Side-chain substitutions in a minibinder against a cytidyltransferase-like protein

The target was a cytidyltransferase-like domain-containing protein from Emiliania huxleyi.

Target sequence: MEWPGSSAKKVLVSGCFDLLHSGHVEFFQEAATLGELYVRIGTSDNVQALKGRAPMYSDEERLFMVRQIKGVHNAALSVGSGRFDFVEDAKELRPDIYFVNDDASQLEERMSLFEKARFSRDRSET

Starting binder sequence: MKRIALMYIFFILSKGGFSRVVFVSEPYEVDLTSKKSRKKAVKVIEKARKVARKKGLRMNIVFVDVN

Here is the predicted structure of the unmutated complex.
């Protein structure tokens, strides 16, 4: 299977990534086959605000563990808030690929946010 | 102006602590600026999910910028 320009592509994933398990590792490694994998991790404060309960592990713990996973090119805490806390990061990152597992909610809205985030430096404003 | 992404659905066999992509769909064109197009893409995903469940597979959804 061939992908155009895969080595230069930026691949974005987002999530909480609390209590890491093999499913998370498989997901990251699958995403990393498509390019440079950028992970954005929801903060404990944001997860508390959305779900009424903080993650089991701290921001620093979750970030540290994600950074250790083979295939992760870059990981950071999301700077935004709300259901789509990664959007501000994505506007700066301008990812080429948005990689989503099959249980993600609100896929239609996520597609529209990806369009807004994926302005490449080669794009004209017309 | 339209902003087109190619959507691929990856079907994955997971067992024994590792996973392998066993099939990748043909690309499906999504006009990211059109809610109607995005909703059609969701229906494609839902149909694929039924196939994946029947075959005991997981799937990931991949949106690729083609500009």
């Amino acid at each position: 299977m061939e992908w155009p320009g895969s080595s230069a592509k930026k691949v974005l994933v987002s999530g909480c990534f609390d209590l890491l398990h093999s499913g998370h590792v498989e997901f990251f490694q699958e995403a990393a086959t498509l390019g440079e994998l950028y992970v954005r991790i929801g903060t404990s404060d944001n997860v508390q605000a959305l779900k009424g309960r903080a993650p089991m592990y701290s921001d620093e713990e979750r970030l540290f563990m994600v950074r250790q996973i083979k295939g992760v090119h870059n990981a950071a805490l999301s700077v935004g808030s709300g259901r789509f806390d990664f959007v501000e990061d994505a506007k700066e990152l301008r990812p080429d690929i948005y990689f989503v597992n099959d249980d993600a909610s609100q896929l239609e809205e996520r597609m529209s946010l990806f369009e807004k985030a994926r302005f490449s430096r080669d794009r004209s404003e017309t | 102006m339209k902003r087109i992404a190619l959507m691929y659905i990856f079907f994955i066999l997971s067992k024994g602590g590792f996973s392998r992509v066993v099939f990748v769909s043909e690309p499906y064109e999504v006009d990211l600026t059109s809610k109607k197009s995005r909703k059609k893409a969701v229906k494609v995903i839902e149909k694929a999910r039924k196939v994946a469940r029947k075959k005991g597979l997981r799937m990931n959804i991949v949106f690729v910028d083609v500009n």

All structures and changes in binding described here were predicted by computation, and none was measured.

The first mutant combined R38Y, in the binder's helix, with N60D, in its fourth strand, and was strongly disfavored by the calculation. Arg38 had formed a salt bridge with the target's Glu108 and lain against Met111 and Ser112. Asn60 had rested on the target's Phe27 and Phe99 while hydrogen bonding to Glu30. An aspartate might repel that glutamate, but the mutant could not be placed reliably on the target, and the two effects could not be separated. The starting design remained the parent sequence.

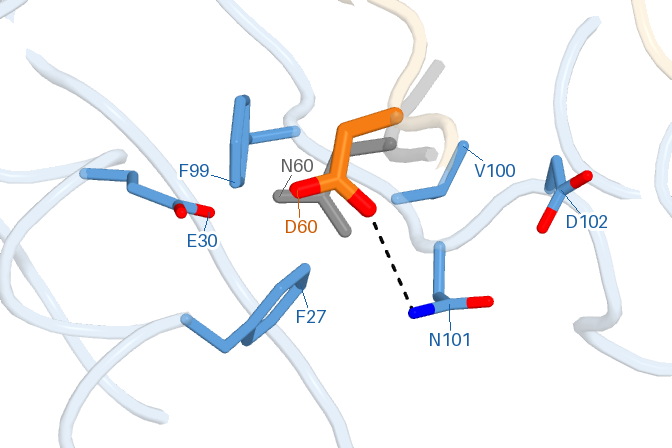
N60D is shown near target Phe27, Glu30 and Phe99, with the old side chain gray, the new one orange and target residues blue, as in all the close-ups. Dashes in these pictures mark polar contacts in a single prediction; some don't hold up in repeat predictions, and the text doesn't count them.

F10Q, in the binder's first strand, was predicted to improve binding greatly. Phe10 had leaned on the target's Trp3 and Leu34, whereas Gln10 only grazed Phe99. The contacts did not explain the gain, although the large ring may have hindered the seating of the rest of the binder. This mutant became the parent sequence.

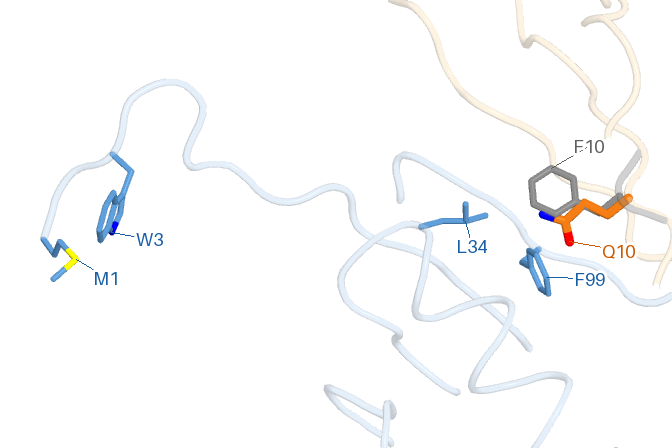
F10Q is shown with target Met1, Trp3, Leu34 and Phe99.

R58Q, at the start of the fourth strand, was expected to reduce affinity sharply. Arg58 had made salt bridges with the target's Glu26 and Glu30, and the shorter, neutral glutamine found no lasting partner. Nearby hydrogen bonds also disappeared, from binder Met59 to the backbone of target Asp102 and from binder Asn60 to target Glu30. The positive charge therefore seemed to anchor this end of the strand, and arginine was retained.

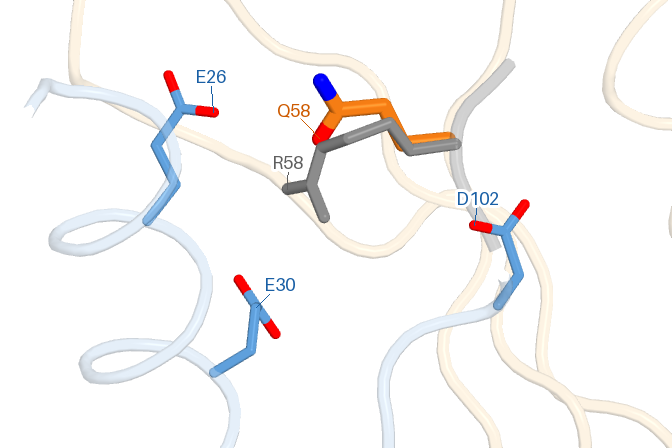
R58Q is shown with target Glu26, Glu30 and Asp102.

Pairing L32N, in a binder loop, with K39Y, in the helix, left predicted binding about the same. Leu32 had touched the target's Met111, Phe114 and Glu115, of which asparagine kept only Glu115. Tyr39 lay against the target's Glu108, which lysine had scarcely reached. Either the changes offset each other or neither mattered much, and neither was adopted.

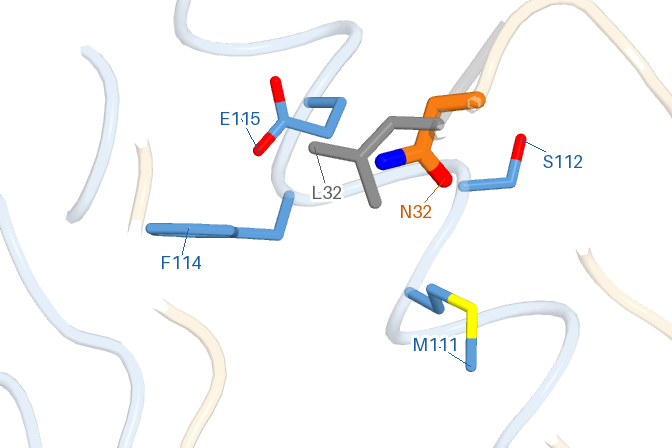
L32N is shown with target Met111, Ser112, Phe114 and Glu115.

The calculation disfavored F63E, in the fourth strand. Phe63 had nestled among the target's Tyr98, Val100, Met111 and Phe114. Glutamate preserved the backbone hydrogen bond to Tyr98, but its side chain met only Phe114. A carboxylate is costly to remove from water and probably suited this hydrophobic patch poorly. The parent sequence kept its phenylalanine.

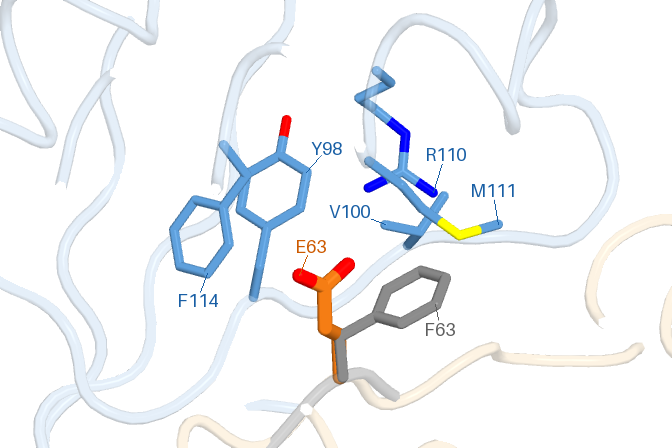
F63E is shown with target Tyr98, Val100, Met111 and Phe114.

R38K in the helix and V64I in the fourth strand together had little effect on expected affinity. Lys38 gave up the arginine's salt bridge to target Glu108, but stayed against Met111 and hydrogen bonded to Ser112. Ile64 touched the target's Ile97, just as valine had. The salt bridge thus appeared replaceable, though the pair offered no advantage and was set aside.

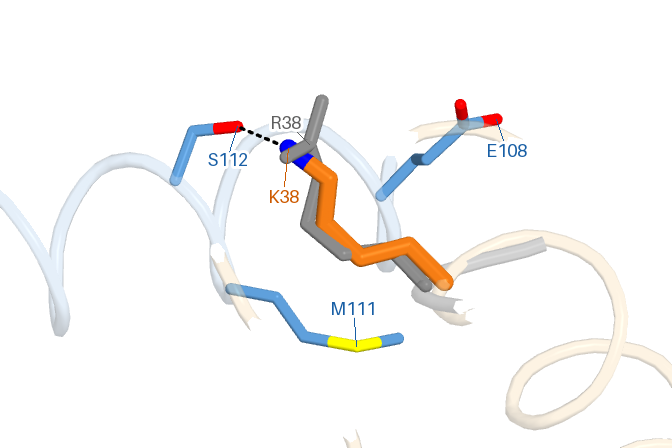
R38K is shown with target Glu108, Met111 and Ser112.

The helix substitutions K35N and R49L were jointly neutral in the calculation. Asn35 largely withdrew from the target's Glu108, where lysine had rested. Leu49 lay against the target's Asp102 but could not donate the hydrogen bond that arginine had made to its backbone. Binder Arg38 also lost its salt bridge to target Glu108. These polar contacts seemed to contribute little on balance, and the parent sequence stood.

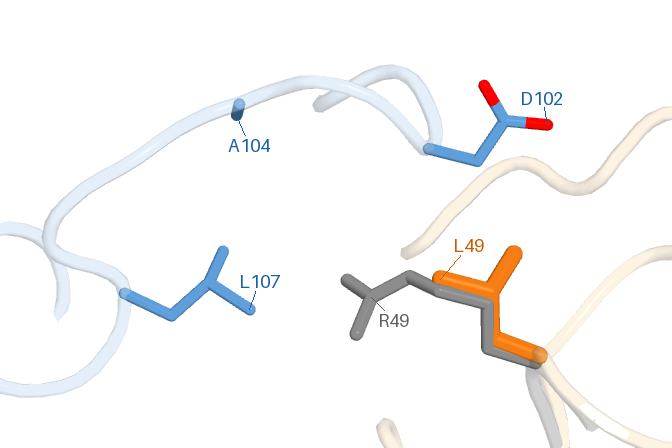
R49L is shown with target Asp102, Ala104 and Leu107.

M1Q, at the binder's amino terminus, made no appreciable difference to predicted binding. Neither methionine nor glutamine held a persistent contact with the target. The backbone hydrogen bond between binder Met59 and target Asp102 dropped out, suggesting that its loss alone was tolerable. The substitution was not kept.

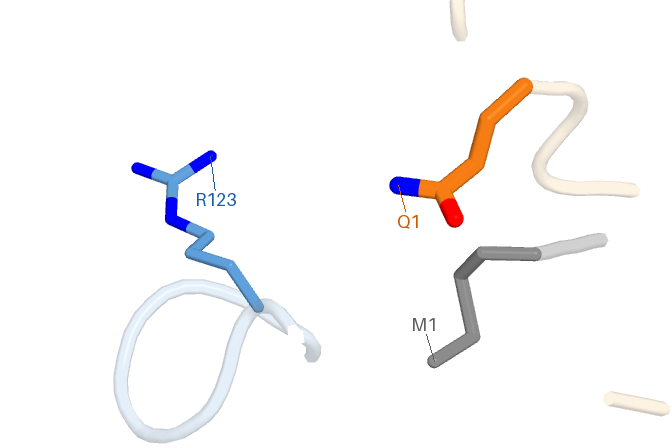
M1Q is shown near target Arg123, with the old binder superimposed on the new pose.

V42A in the helix, combined with F63H in the fourth strand, was predicted to impair binding severely. Val42 had contacted the target's Leu107 and Glu108, and Phe63 had filled the adjoining patch around Tyr98 and Met111. No dependable bound structure emerged. A smaller side chain and a more polar ring could both have weakened the hydrophobic contact, but their shares were unknown. Both were discarded.

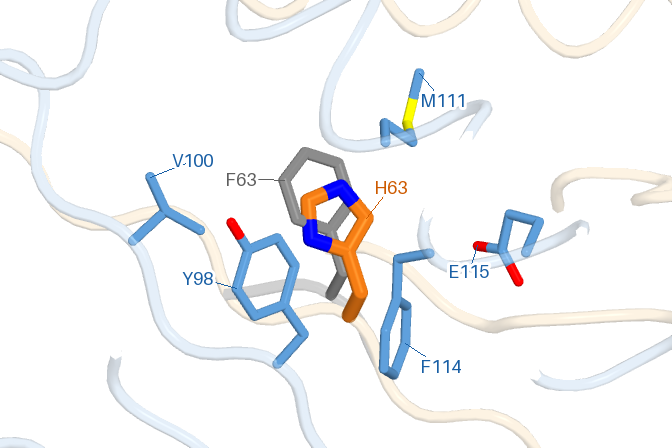
F63H is shown with target Tyr98, Val100, Met111 and Phe114.

With N67D, at the binder's carboxyl terminus, expected affinity was essentially unchanged. Asparagine had brushed the target's Phe119, and aspartate brushed Arg118 instead. The opposite charges formed no salt bridge, perhaps because a chain end tends to be mobile and well hydrated. Asparagine stayed in the parent sequence.

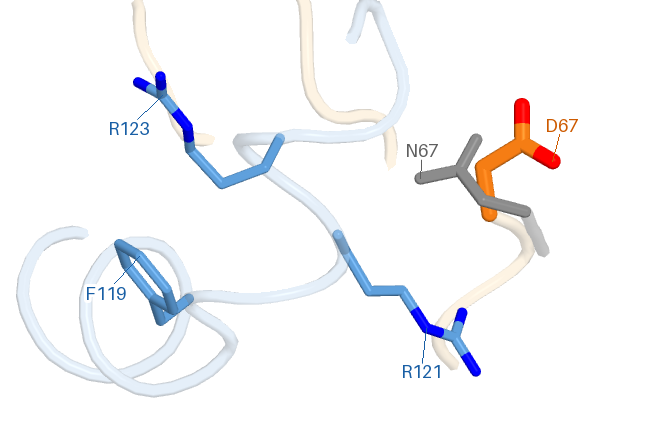
N67D is shown with target Phe119, Arg121 and Arg123.

The mutant carrying F18W in a loop and D65F in the fourth strand was favored by the calculation. Phe18 had made only glancing contact with the target's Glu26, whereas Trp18 hydrogen bonded to it through the binder's backbone. Phe65 sacrificed the aspartate's salt bridge to target Arg118, but kept the backbone hydrogen bond to Asp96 and spread over Asp96, Tyr98, Phe114 and Arg118. Wider aromatic contact was a plausible source of the gain, although neither substitution was tested alone. Both entered the parent sequence.

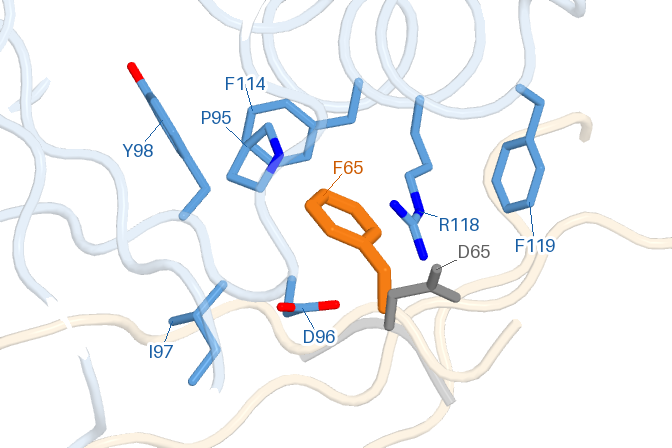
D65F is shown with target Asp96, Tyr98, Phe114, Arg118 and Phe119.

I61M, in the fourth strand, was predicted neither to improve nor to impair binding. Both residues made the backbone hydrogen bond to the target's Val100, and methionine added side-chain contact with Val100 and Leu107. That contact may have been offset by the cost of ordering a flexible side chain. Isoleucine was retained.

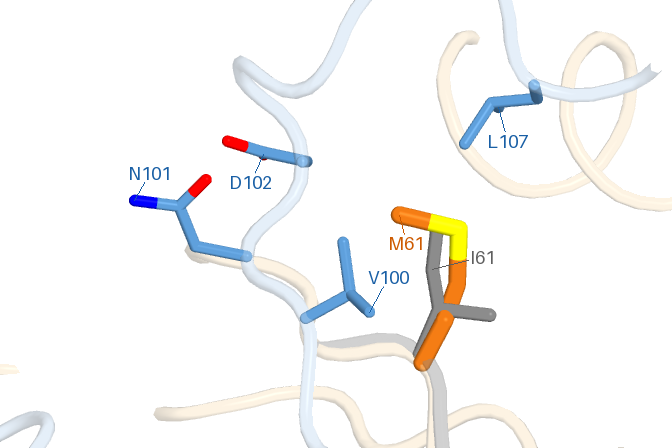
I61M is shown with target Val100, Asn101, Asp102 and Leu107.

A large reduction in affinity was expected for N60A, in the same strand. Alanine still touched the target's Phe99, but lost the asparagine's contact with Phe27 and its hydrogen bond to Glu30. This substitution isolated position 60 and suggested that it needed a side chain able both to fill the space and to donate a hydrogen bond. That reading also fitted the earlier N60D mutant, since aspartate is ordinarily no donor. The parent sequence was unchanged.

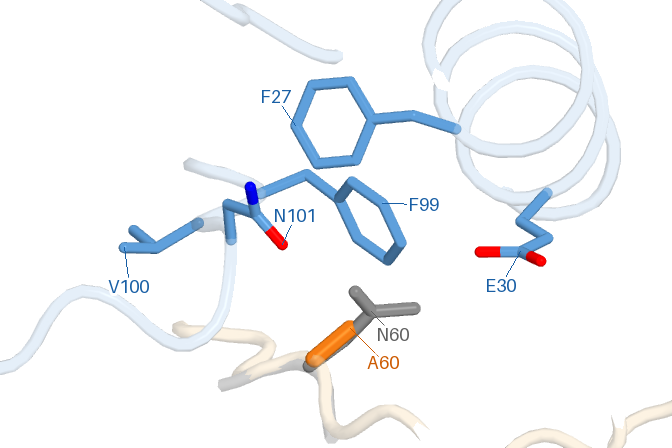
N60A is shown with target Phe27, Glu30 and Phe99.

The calculation was indifferent to N67E at the carboxyl terminus. Asparagine had skimmed the target's Arg118 and Phe119, and glutamate skimmed only Arg118. Like aspartate before it, the longer acid formed no salt bridge and was not carried forward.

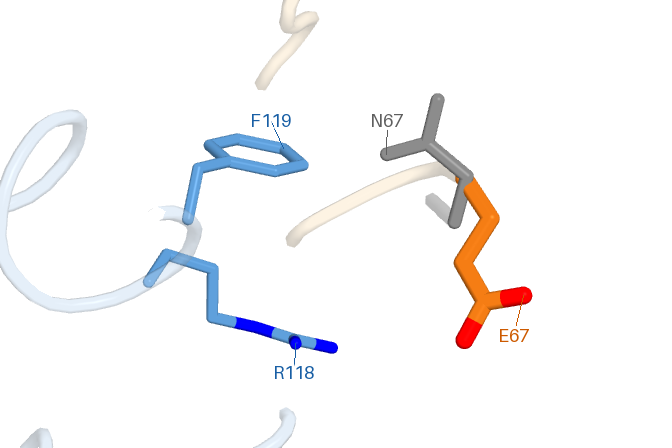
N67E is shown with target Arg118 and Phe119.

R38I, in the helix, was expected to enhance affinity. Isoleucine lost the salt bridge and the hydrogen bond that arginine had made with target Glu108, yet still fitted against Glu108, Met111 and Ser112. Around it, binder Val30 reached target Met111, and binder Leu32 shifted from target Met111 and Glu115 to Phe119, which binder Phe65 now also touched. A compact nonpolar side chain apparently let this region settle more favorably. That was consistent with the lack of gain in the mutants bearing the longer lysine or bulkier tyrosine, though each had carried another substitution. The mutant became the parent sequence.

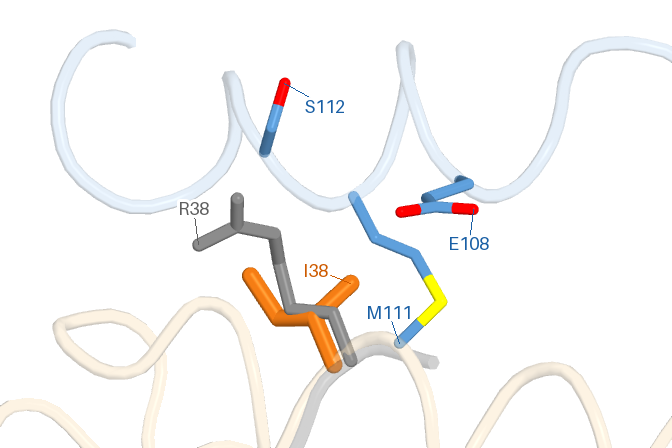
R38I is shown with target Glu108, Met111 and Ser112.

N60Q and F63L, both in the fourth strand, were together predicted to impair binding markedly. Gln60 still lay on the target's Phe27 and Phe99 but missed the hydrogen bond to Glu30, perhaps because its amide sat farther from the backbone. Leu63 kept the target's Tyr98 and Met111 but lost Val100, Leu107 and Phe114. Binder Leu32 also slipped off target Phe114 and Phe119. Either chemically conservative substitution could have been responsible, and neither was kept.

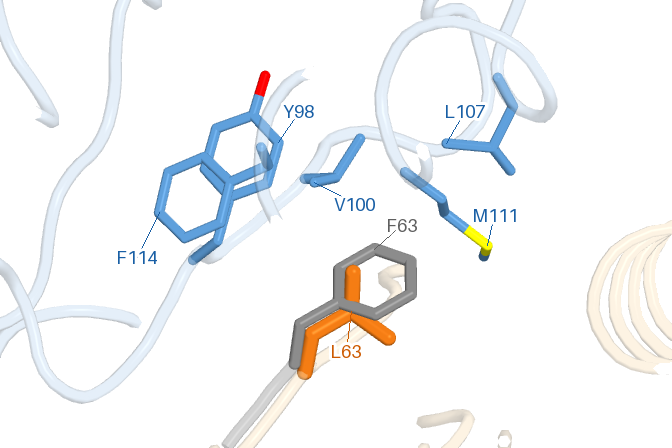
F63L is shown with target Tyr98, Val100, Leu107, Met111 and Phe114.

The loop substitutions R3K and G16A left expected affinity much as it was. Lys3 kept the arginine's contacts with target Glu115 and Phe119 and added a salt bridge to Glu115. Ala16 lacked the hydrogen bond that the glycine backbone had made to target Glu26. Gain and loss may have canceled, and the parent sequence was retained.

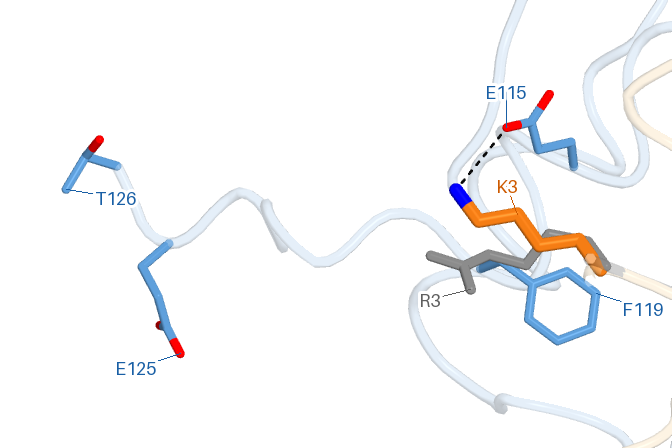
R3K is shown with target Glu115, Phe119, Glu125 and Thr126.

The best design overall carried F10Q, F18W, R38I and D65F. It was predicted to bind far better than the starting design, and its interface was modelled with confidence.

Final binder sequence: MKRIALMYIQFILSKGGWSRVVFVSEPYEVDLTSKKSIKKAVKVIEKARKVARKKGLRMNIVFVFVN

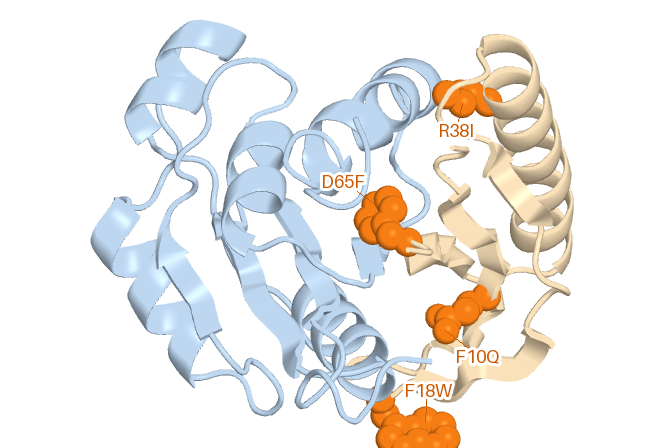
The final complex is shown with the target pale blue, the binder pale orange and the side chains that differ from the start as orange spheres.

Taken together, the predictions favored a binder whose fourth strand paired with the edge of the target's sheet, through backbone hydrogen bonds from binder positions 59, 61, 63 and 65 to target Asp102, Val100, Tyr98 and Asp96. At one end, the target's Glu26 and Glu30 called for a positive charge at binder position 58 and a short hydrogen-bond donor at 60, supplied by arginine and asparagine. Binder residues 14 and 16 to 19, including the tryptophan that arrived with Phe65, added further hydrogen bonds to these glutamates.

Toward the other end, the calculation favored nonpolar cover for the target's Tyr98, Val100, Leu107, Met111, Phe114 and Phe119. This came chiefly from phenylalanine at binder position 63, joined by phenylalanine at 65 and a compact isoleucine at 38. Glutamine was preferred to phenylalanine at binder position 10, while the substitutions at the chain ends made little predicted difference. The changes to avoid, according to the predictions, were removing the charge at 58, losing the hydrogen bond from 60, and placing an acid at 63, with smaller or more polar replacements for that ring also suspect.